# Editing a nanobody against the ribosome-associated translation inhibitor RaiA

The target was bacterial RaiA: MKVTLTTRHFEPTQALKERIDKKLGRLDKFGRIDHLEIILELDGRIRKAELIAKLRHEVLTAKGEDHNIYNAFLIAYRKLEHQLRNYEERITSHHK

The starting nanobody, numbered sequentially along its chain, was: EVQLVESGGGLVQAGGSLRLSCVASGITVSTSVMAWYRQPPGNERDWVATIYSGGANYADSVKGRFTVSRDNAKNTLYLQMNSLEPEDTATYYCWDAWSNIWGQGTLVTVSS

Folding the sequences together gives this model.
Amino acid sequence: MKVTLTTRHFEPTQALKERIDKKLGRLDKFGRIDHLEIILELDGRIRKAELIAKLRHEVLTAKGEDHNIYNAFLIAYRKLEHQLRNYEERITSHHK
Amino acid sequence: EVQLVESGGGLVQAGGSLRLSCVASGITVSTSVMAWYRQPPGNERDWVATIYSGGANYADSVKGRFTVSRDNAKNTLYLQMNSLEPEDTATYYCWDAWSNIWGQGTLVTVSS
């Protein structure tokens, strides 16, 4: 999949990059995403993550917030993963 | 500071092969999300392939003909291009996701 990644107001550590990179590989193997945009932001004491997945006919968006940036990302990731499973069920239904 | 330098482009006949190189500094290629893009003359940049720490994925137009690989000792990303077609003519760019840094590009011209 095509990937766009934006960080705002912080520099990611190598450990953070490696953990997120593994999750991005798992999302690509899901096989429905043409383009994934990832936005990671430090906003005061809050860490924010937004995932925007462009599919063939749909855009899925998920957000997460936490005091830890990787946990914020994981919150968004799990919401997106759930939306992707629901999308997969819709397009593989008998009447599709 | 992240820097990406592509090389290996040139003129090749249809059906031929080329290997492009992207030498990186300021990142570790083996653990990075990196991609190859191409810009055909007069067109926008098109996604070619993305490589993750655990594998790679390709645009449908190049799947089975192009292979991304890495040399960790040289901190270098490769694009092996086989069975080249005139439609593969483009400037090819290396890209790093985290830094959003592009290389300067290397021109590939495929003649009939």

Every structure and binding outcome described here was predicted by computation rather than measured.

## Round 1: G54E

In complex with the target, the G54E variant was predicted to have higher affinity than the starting nanobody. Position 54, in CDR2, made no persistent target contact as either glycine or glutamate, so the contacts did not explain the gain. This variant became the parent sequence.

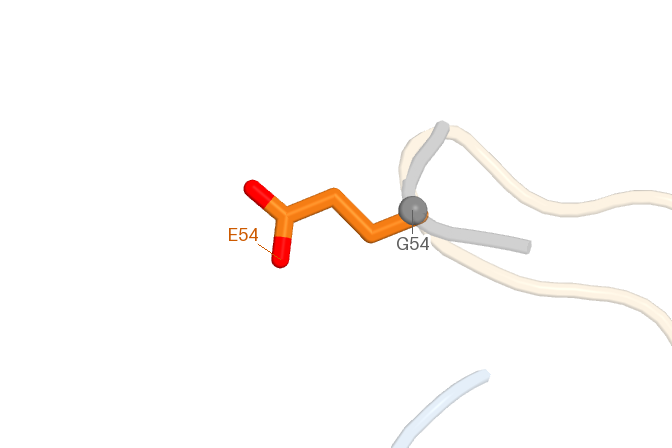
G54E, with no target residue near enough to draw; close-ups show the old side chain in gray, the new in orange and target residues in blue. Throughout, dashed lines are the polar contacts of just the one model drawn; some don't hold up in repeat predictions, and the text doesn't count them.

## Round 2: Y52L and W98L

Introducing Y52L and W98L brought a steep decline in predicted binding. In the parent sequence, Tyr52 of CDR2 lay against the target's helical Leu24, Gly25 and Asp28, hydrogen bonding to the last. Trp98 of CDR3 nestled among target Leu5, Thr7, Pro12, Lys17, Ile20 and Leu40 and hydrogen bonded to Asp21. The variant could not be placed reliably on RaiA, perhaps because leucine offers neither a broad ring nor a hydrogen-bond donor.

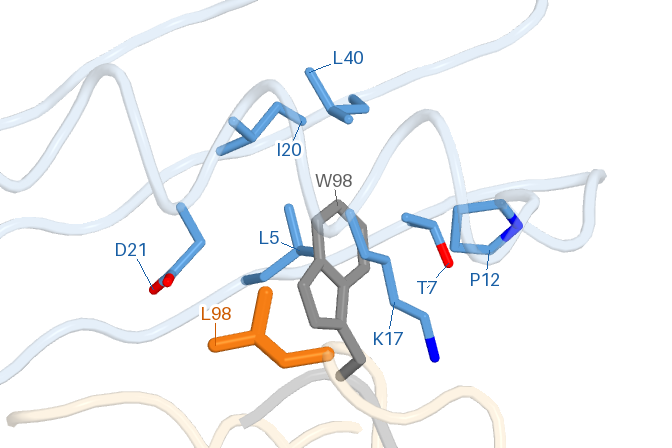
W98L beside target Leu5, Pro12, Lys17, Ile20, Asp21 and Leu40.

## Round 3: T50S and Y52L

Predicted binding of the T50S and Y52L variant was far weaker than that of the parent sequence. Thr50, in CDR2, had hydrogen bonded to the backbone of target Met1. Serine retained a hydroxyl, yet no dependable complex emerged. Loss of the Tyr52 ring was a plausible cause, although the edits were not separated.

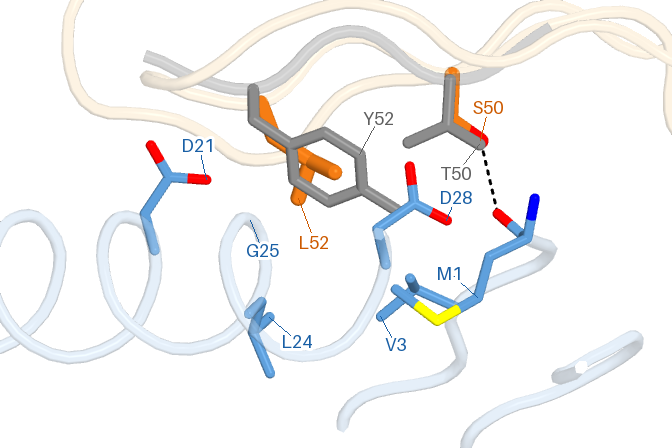
Y52L and T50S beside target Met1, Leu24, Gly25 and Asp28.

## Round 4: T50M and W98Q

The mutant carrying T50M and W98Q was classed as strongly affinity-reducing in the prediction, and its pose was uncertain. Methionine lacked the hydroxyl that Thr50 had presented to target Met1, while glutamine put a flexible polar group where Trp98 had covered largely nonpolar surface. Either could have been costly.

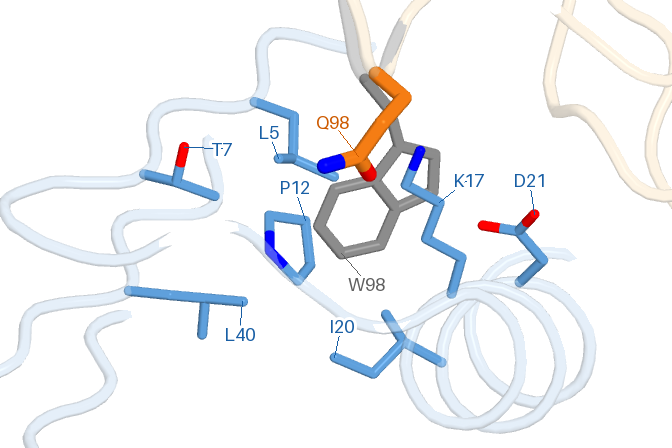
W98Q, laid onto the parent's pose, beside target Leu5, Ile20, Asp21 and Leu40.

## Round 5: V33R and Y52N

With V33R and Y52N installed, the nanobody was predicted to be a far inferior binder. Val33, in CDR1, had rested on target Asp21. Arginine could in principle pair with that acid, but it is much bulkier, and Asn52 gave up the ring that had covered the target helix. No convincing binding arrangement was found.

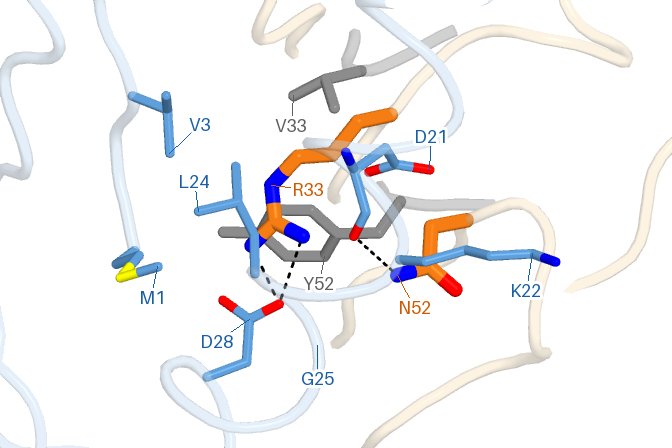
Y52N and V33R beside target Asp21, Leu24, Gly25 and Asp28.

## Round 6: T50R

For the modelled complex, T50R was a strongly affinity-reducing change. This edit alone left the nanobody without a reliable pose. Where the compact Thr50 had met the backbone of target Met1, a long, charged side chain probably could not be accommodated.

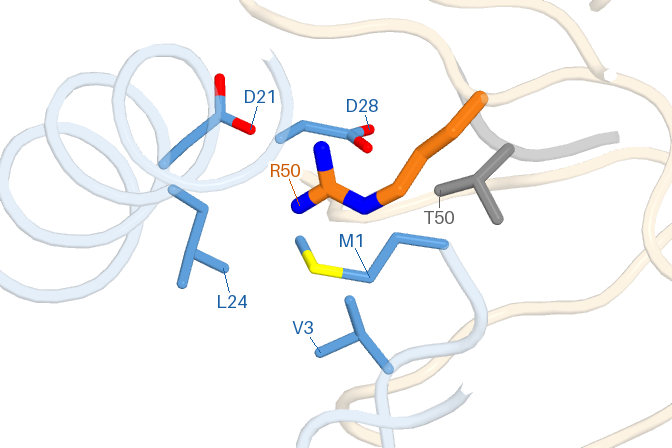
T50R beside target Met1, Val3, Asp21, Leu24 and Asp28.

## Round 7: T31Y and Y52R

Combining T31Y with Y52R produced a large drop in predicted binding, and the complex became ill-defined. Thr31, in CDR1, had touched target Glu18, and tyrosine added considerable bulk there. Arg52 offered a charge complementary to target Asp28, but may have been a poor substitute for a ring lying over Leu24 and Gly25.

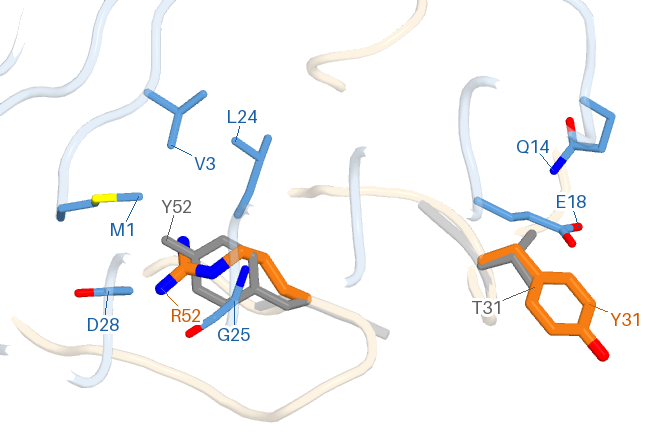
Y52R and T31Y, laid onto the parent's pose, beside target Glu18, Leu24, Gly25 and Asp28.

## Round 8: Y52K and N57Q

The Y52K and N57Q variant was expected to bind far more weakly than the parent sequence. Like Tyr52, Asn57 in CDR2 had both touched and hydrogen bonded to target Asp28. Lysine and the longer amide of glutamine thus altered both partners of that acid together, which may explain why no trustworthy pose remained.

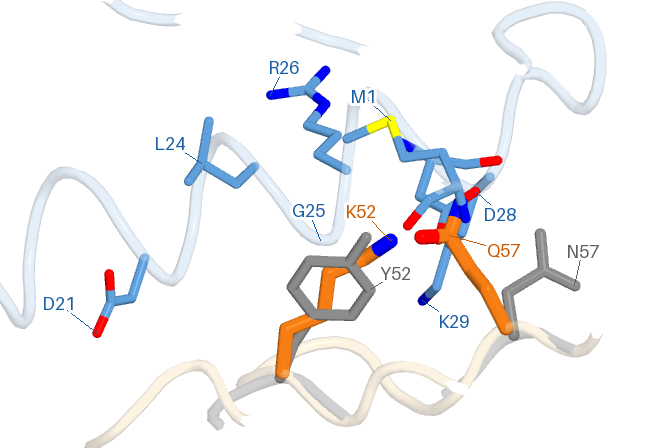
Y52K and N57Q, laid onto the parent's pose, beside target Leu24, Gly25, Asp28 and Lys29.

## Round 9: T31S and S32T

The T31S and S32T mutant was classed as roughly affinity-neutral in the prediction. Ser31 preserved the contact with target Glu18 and added a hydrogen bond to Gln14, while binder residue 32 only grazed target Asp21 in either form. This edge of CDR1 apparently tolerated an exchange of small hydroxyl side chains. The parent sequence was retained.

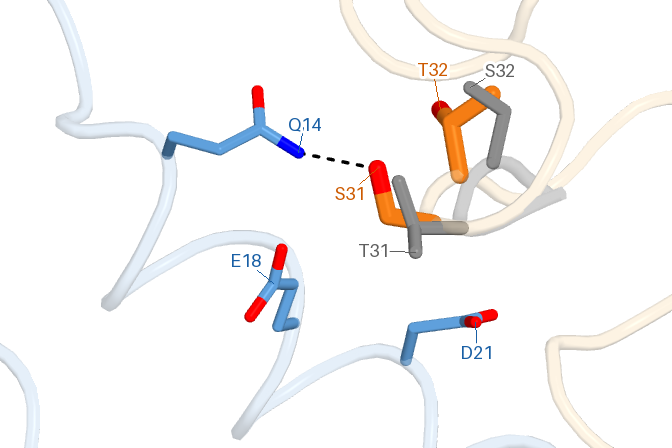
T31S and S32T beside target Gln14, Glu18 and Asp21.

## Round 10: A56P and A97L

With A56P and A97L in place, the nanobody proved a superior binder in the prediction. Ala97, in CDR3, had scarcely reached target Leu5, whereas Leu97 lay along Val3, Thr4 and Leu5 of the target strand. Position 56, in CDR2, had no lasting contact before or after, and binder Thr31 lost its contact with Glu18. Added nonpolar packing was a likely explanation, though proline might also have helped by stiffening its loop. Both edits entered the parent sequence.

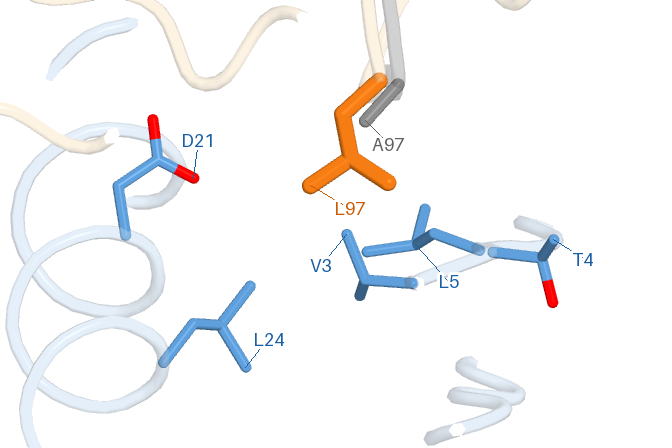
A97L beside target Val3, Thr4, Leu5, Asp21 and Leu24.

## Round 11: V33R and Y52R

Together, V33R and Y52R were predicted to reduce affinity severely. Both arginines replaced residues that had packed on the target helix, Val33 at Asp21 and Tyr52 near Asp28. The variant found no credible pose, suggesting that opposite charge alone could not make up for a close fit.

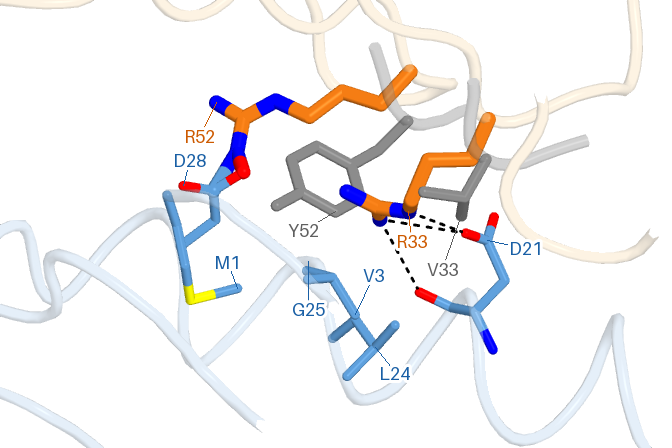
Y52R and V33R beside target Asp21, Leu24, Gly25 and Asp28.

## Round 12: M34L

Introducing M34L gave no appreciable shift in predicted binding. Neither side chain at this CDR1 position engaged the target consistently. Elsewhere, binder Tyr52 exchanged its hydrogen bond to target Asp28 for one to the Met1 backbone and also packed on Met1, while binder Glu54 reached target Lys29. These rearrangements brought no net benefit, and the edit was set aside.

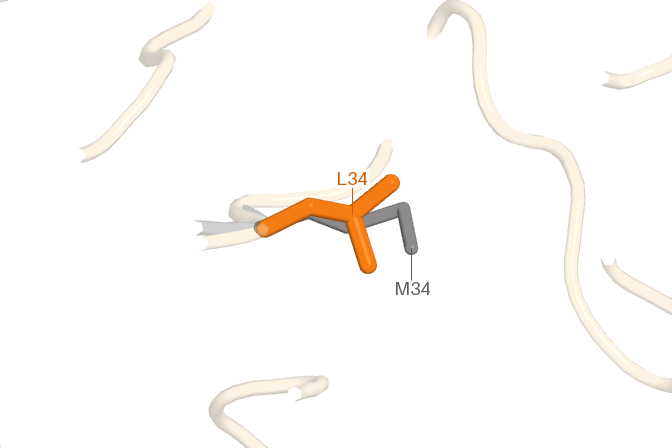
M34L, with no target residue close enough to be drawn.

## Round 13: S32N and W98Y

Computed binding of the S32N and W98Y variant fell far below that of the parent sequence. Asn32 merely brushed target Gln14 and Asp21, little more than serine had. Tyr98 still touched target Leu5 and Lys17 and hydrogen bonded to the Lys17 backbone, but it lost tryptophan's packing on Thr7, Pro12, Ile20 and Leu40 and its bond to Asp21. The smaller ring probably underfilled the site, although its effect was not isolated.

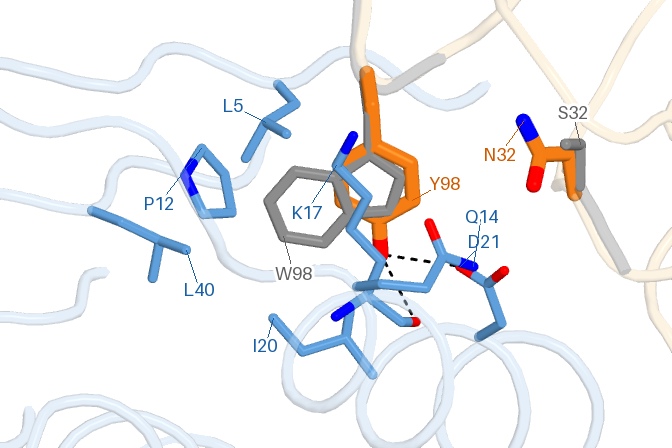
W98Y and S32N beside target Leu5, Gln14, Lys17, Ile20 and Asp21.

## Round 14: V33A

The V33A mutant fell into the strongly affinity-reducing class of predictions. Ala33 still touched target Asp21 and even gained a hydrogen bond to it through its own backbone, but binder Tyr52 lost its bond to Asp28. That bond had also disappeared in round 12 without net cost, so the contacts explained the decline only poorly. Valine's branched bulk may have supported the surrounding interface.

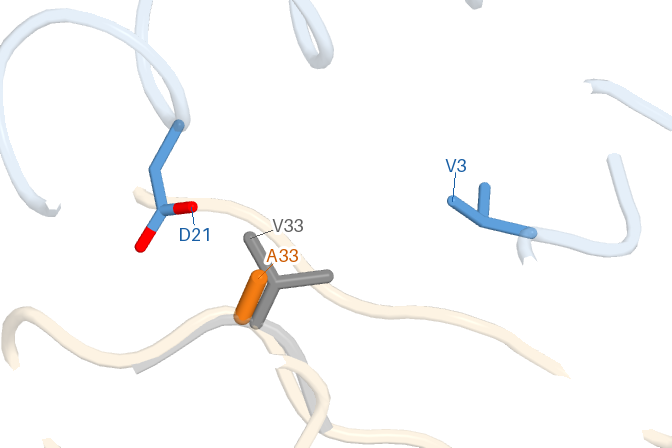
V33A beside target Val3 and Asp21.

## Round 15: Y52N and N57R

Carrying Y52N and N57R, the nanobody was modelled as a much poorer binder, with no well-defined position on RaiA. Both CDR2 partners of target Asp28 had been replaced. Arg57 might have formed a salt bridge there, but evidently nothing compensated for the combined loss of the Tyr52 ring and the short Asn57 amide.

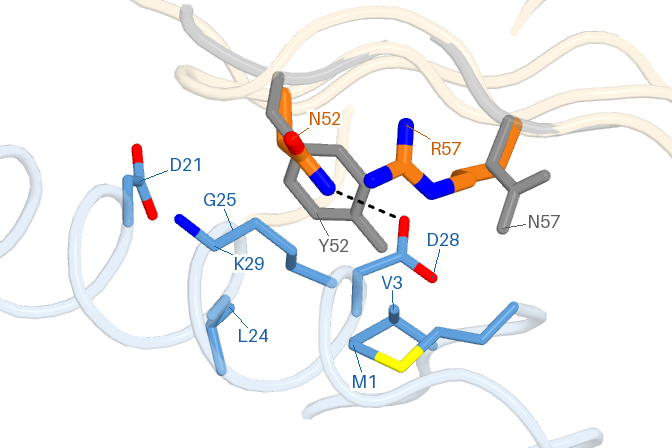
Y52N and N57R beside target Leu24, Gly25, Asp28 and Lys29.

## Round 16: Y52T and L97E

In the predicted complex, the Y52T and L97E pair was strongly affinity-reducing, and no pose could be assigned with confidence. Threonine was probably too short to cover the helix as Tyr52 had. Glu97 introduced a negative charge where leucine had packed on target Val3, Thr4 and Leu5, close to the acidic Asp21.

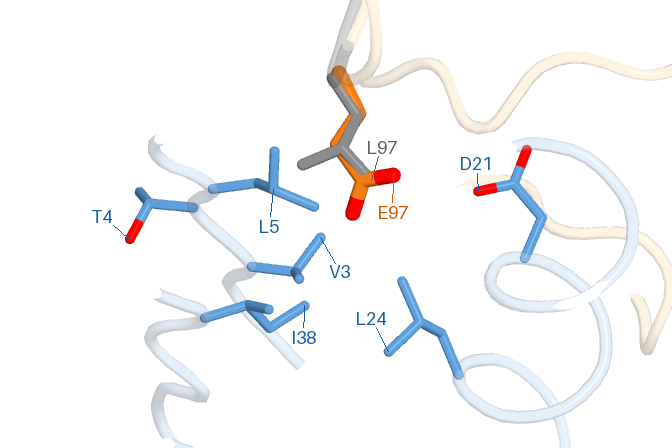
L97E, laid onto the parent's pose, beside target Val3, Thr4, Leu5 and Asp21.

## Round 17: M34L and N57S

Introducing M34L and N57S yielded an improvement in predicted binding. Ser57 gave up asparagine's packing on target Asp28 but kept the hydrogen bond and added one to the Met1 backbone. Binder Tyr52 traded its Asp28 bond for one to that backbone and gained packing on Met1 and Val3, while binder Thr50 lost its Met1 bond. Leu34 remained out of contact. Since M34L alone had been neutral, the gain probably came from the smaller Ser57, possibly in concert with Leu34. Both edits were carried forward.

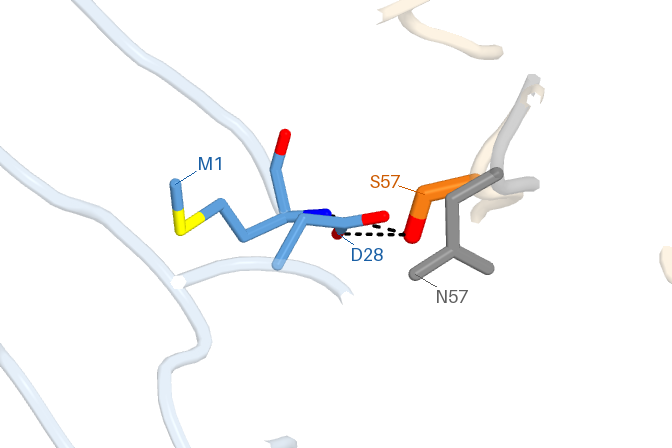
N57S beside target Met1 and Asp28.

## Round 18: Y52E and L97I

The Y52E and L97I variant was predicted to bind much more weakly than the parent sequence and could not be positioned reliably. Tyr52 had by then spanned target Met1, Val3, Leu24, Gly25 and Asp28; glutamate removed that ring and risked repulsion from Asp28. Ile97 preserved the nonpolar character facing the target strand, but its different branching could not be judged separately.

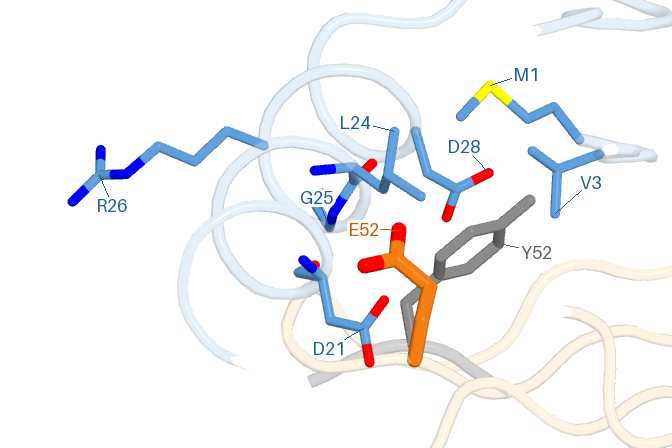
Y52E, laid onto the parent's pose, beside target Met1, Val3, Leu24, Gly25 and Asp28.

## Round 19: P56V and L97Q

The P56V and L97Q mutant was classed, by prediction, as sharply affinity-reducing. Val56 lost proline's faint contact with target Asp28. Gln97 kept Val3 and hydrogen bonded to Asp21, but no longer packed on Thr4 or Leu5. Binder Val33 and Thr50 gained hydrogen bonds to target Asp21 and Met1, respectively. However, binder Tyr52 left Val3, Glu54 left Lys29, and the framework's Asp60 lost its salt bridge with target Arg56. The new hydrogen bonds seemingly did not repay these losses.

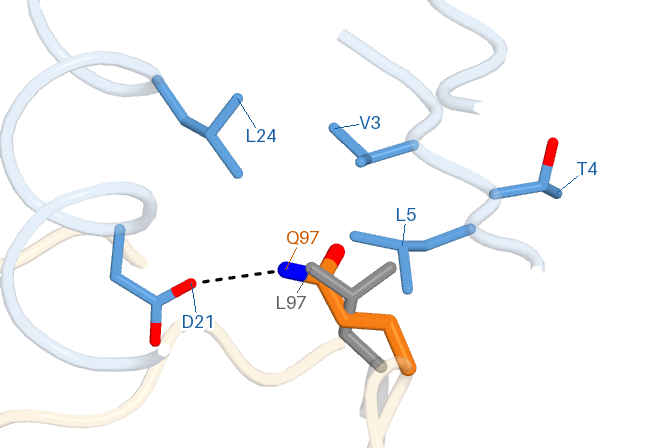
L97Q beside target Val3, Thr4, Leu5, Asp21 and Leu24.

## The final design and what RaiA asks of a binder

The best design came from round 17 and carried M34L, G54E, A56P, N57S and A97L. It had a confidently modelled interface and was predicted to bind far better than the starting nanobody.

Its sequence was: EVQLVESGGGLVQAGGSLRLSCVASGITVSTSVLAWYRQPPGNERDWVATIYSEGPSYADSVKGRFTVSRDNAKNTLYLQMNSLEPEDTATYYCWDLWSNIWGQGTLVTVSS

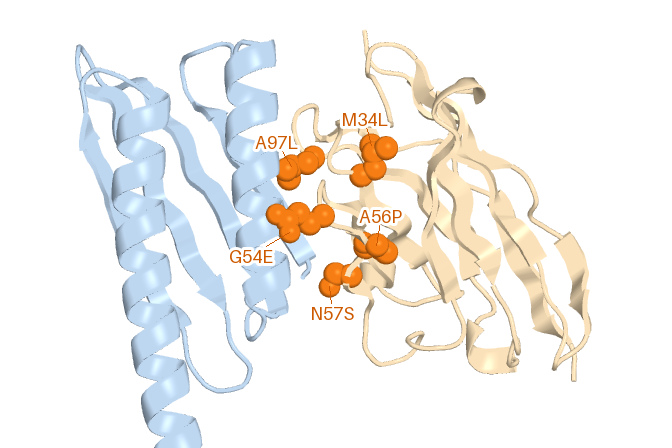
The final complex, with RaiA in pale blue, the nanobody in pale orange and side chains that differ from the start as orange spheres.

The predictions favored large aromatic side chains at binder positions 98 and 52. Trp98 combined broad packing around target Leu5, Ile20 and Leu40 with a hydrogen bond to Asp21, while Tyr52 linked the target's N-terminal residues to the helix at Leu24 and Gly25. Every variant replacing either fared far worse, although each carried a second edit, and no other aromatic was tried at 52.

Around these anchors, the predictions favored nonpolar leucine at 97 against the target strand, accompanied by Pro56; valine at 33 against target Asp21; and a small hydrogen-bonding serine at 57 between target Met1 and Asp28. At the margins of the final model, binder Glu54 and Asp60 formed salt bridges with target Lys29 and Arg56. Framework Tyr37 and Trp47 covered target Lys2, and Trp95 in CDR3 rested on Thr4, though none of these was varied.

The clearest changes to avoid were arginine at 50 and alanine at 33, each damaging alone. Paired edits also argued against polar or charged residues at 97 and against exchanging the anchoring rings for positive charges near the target's aspartates. Overall, the predictions favored close packing across strand and helix, with charge pairing confined to the rim.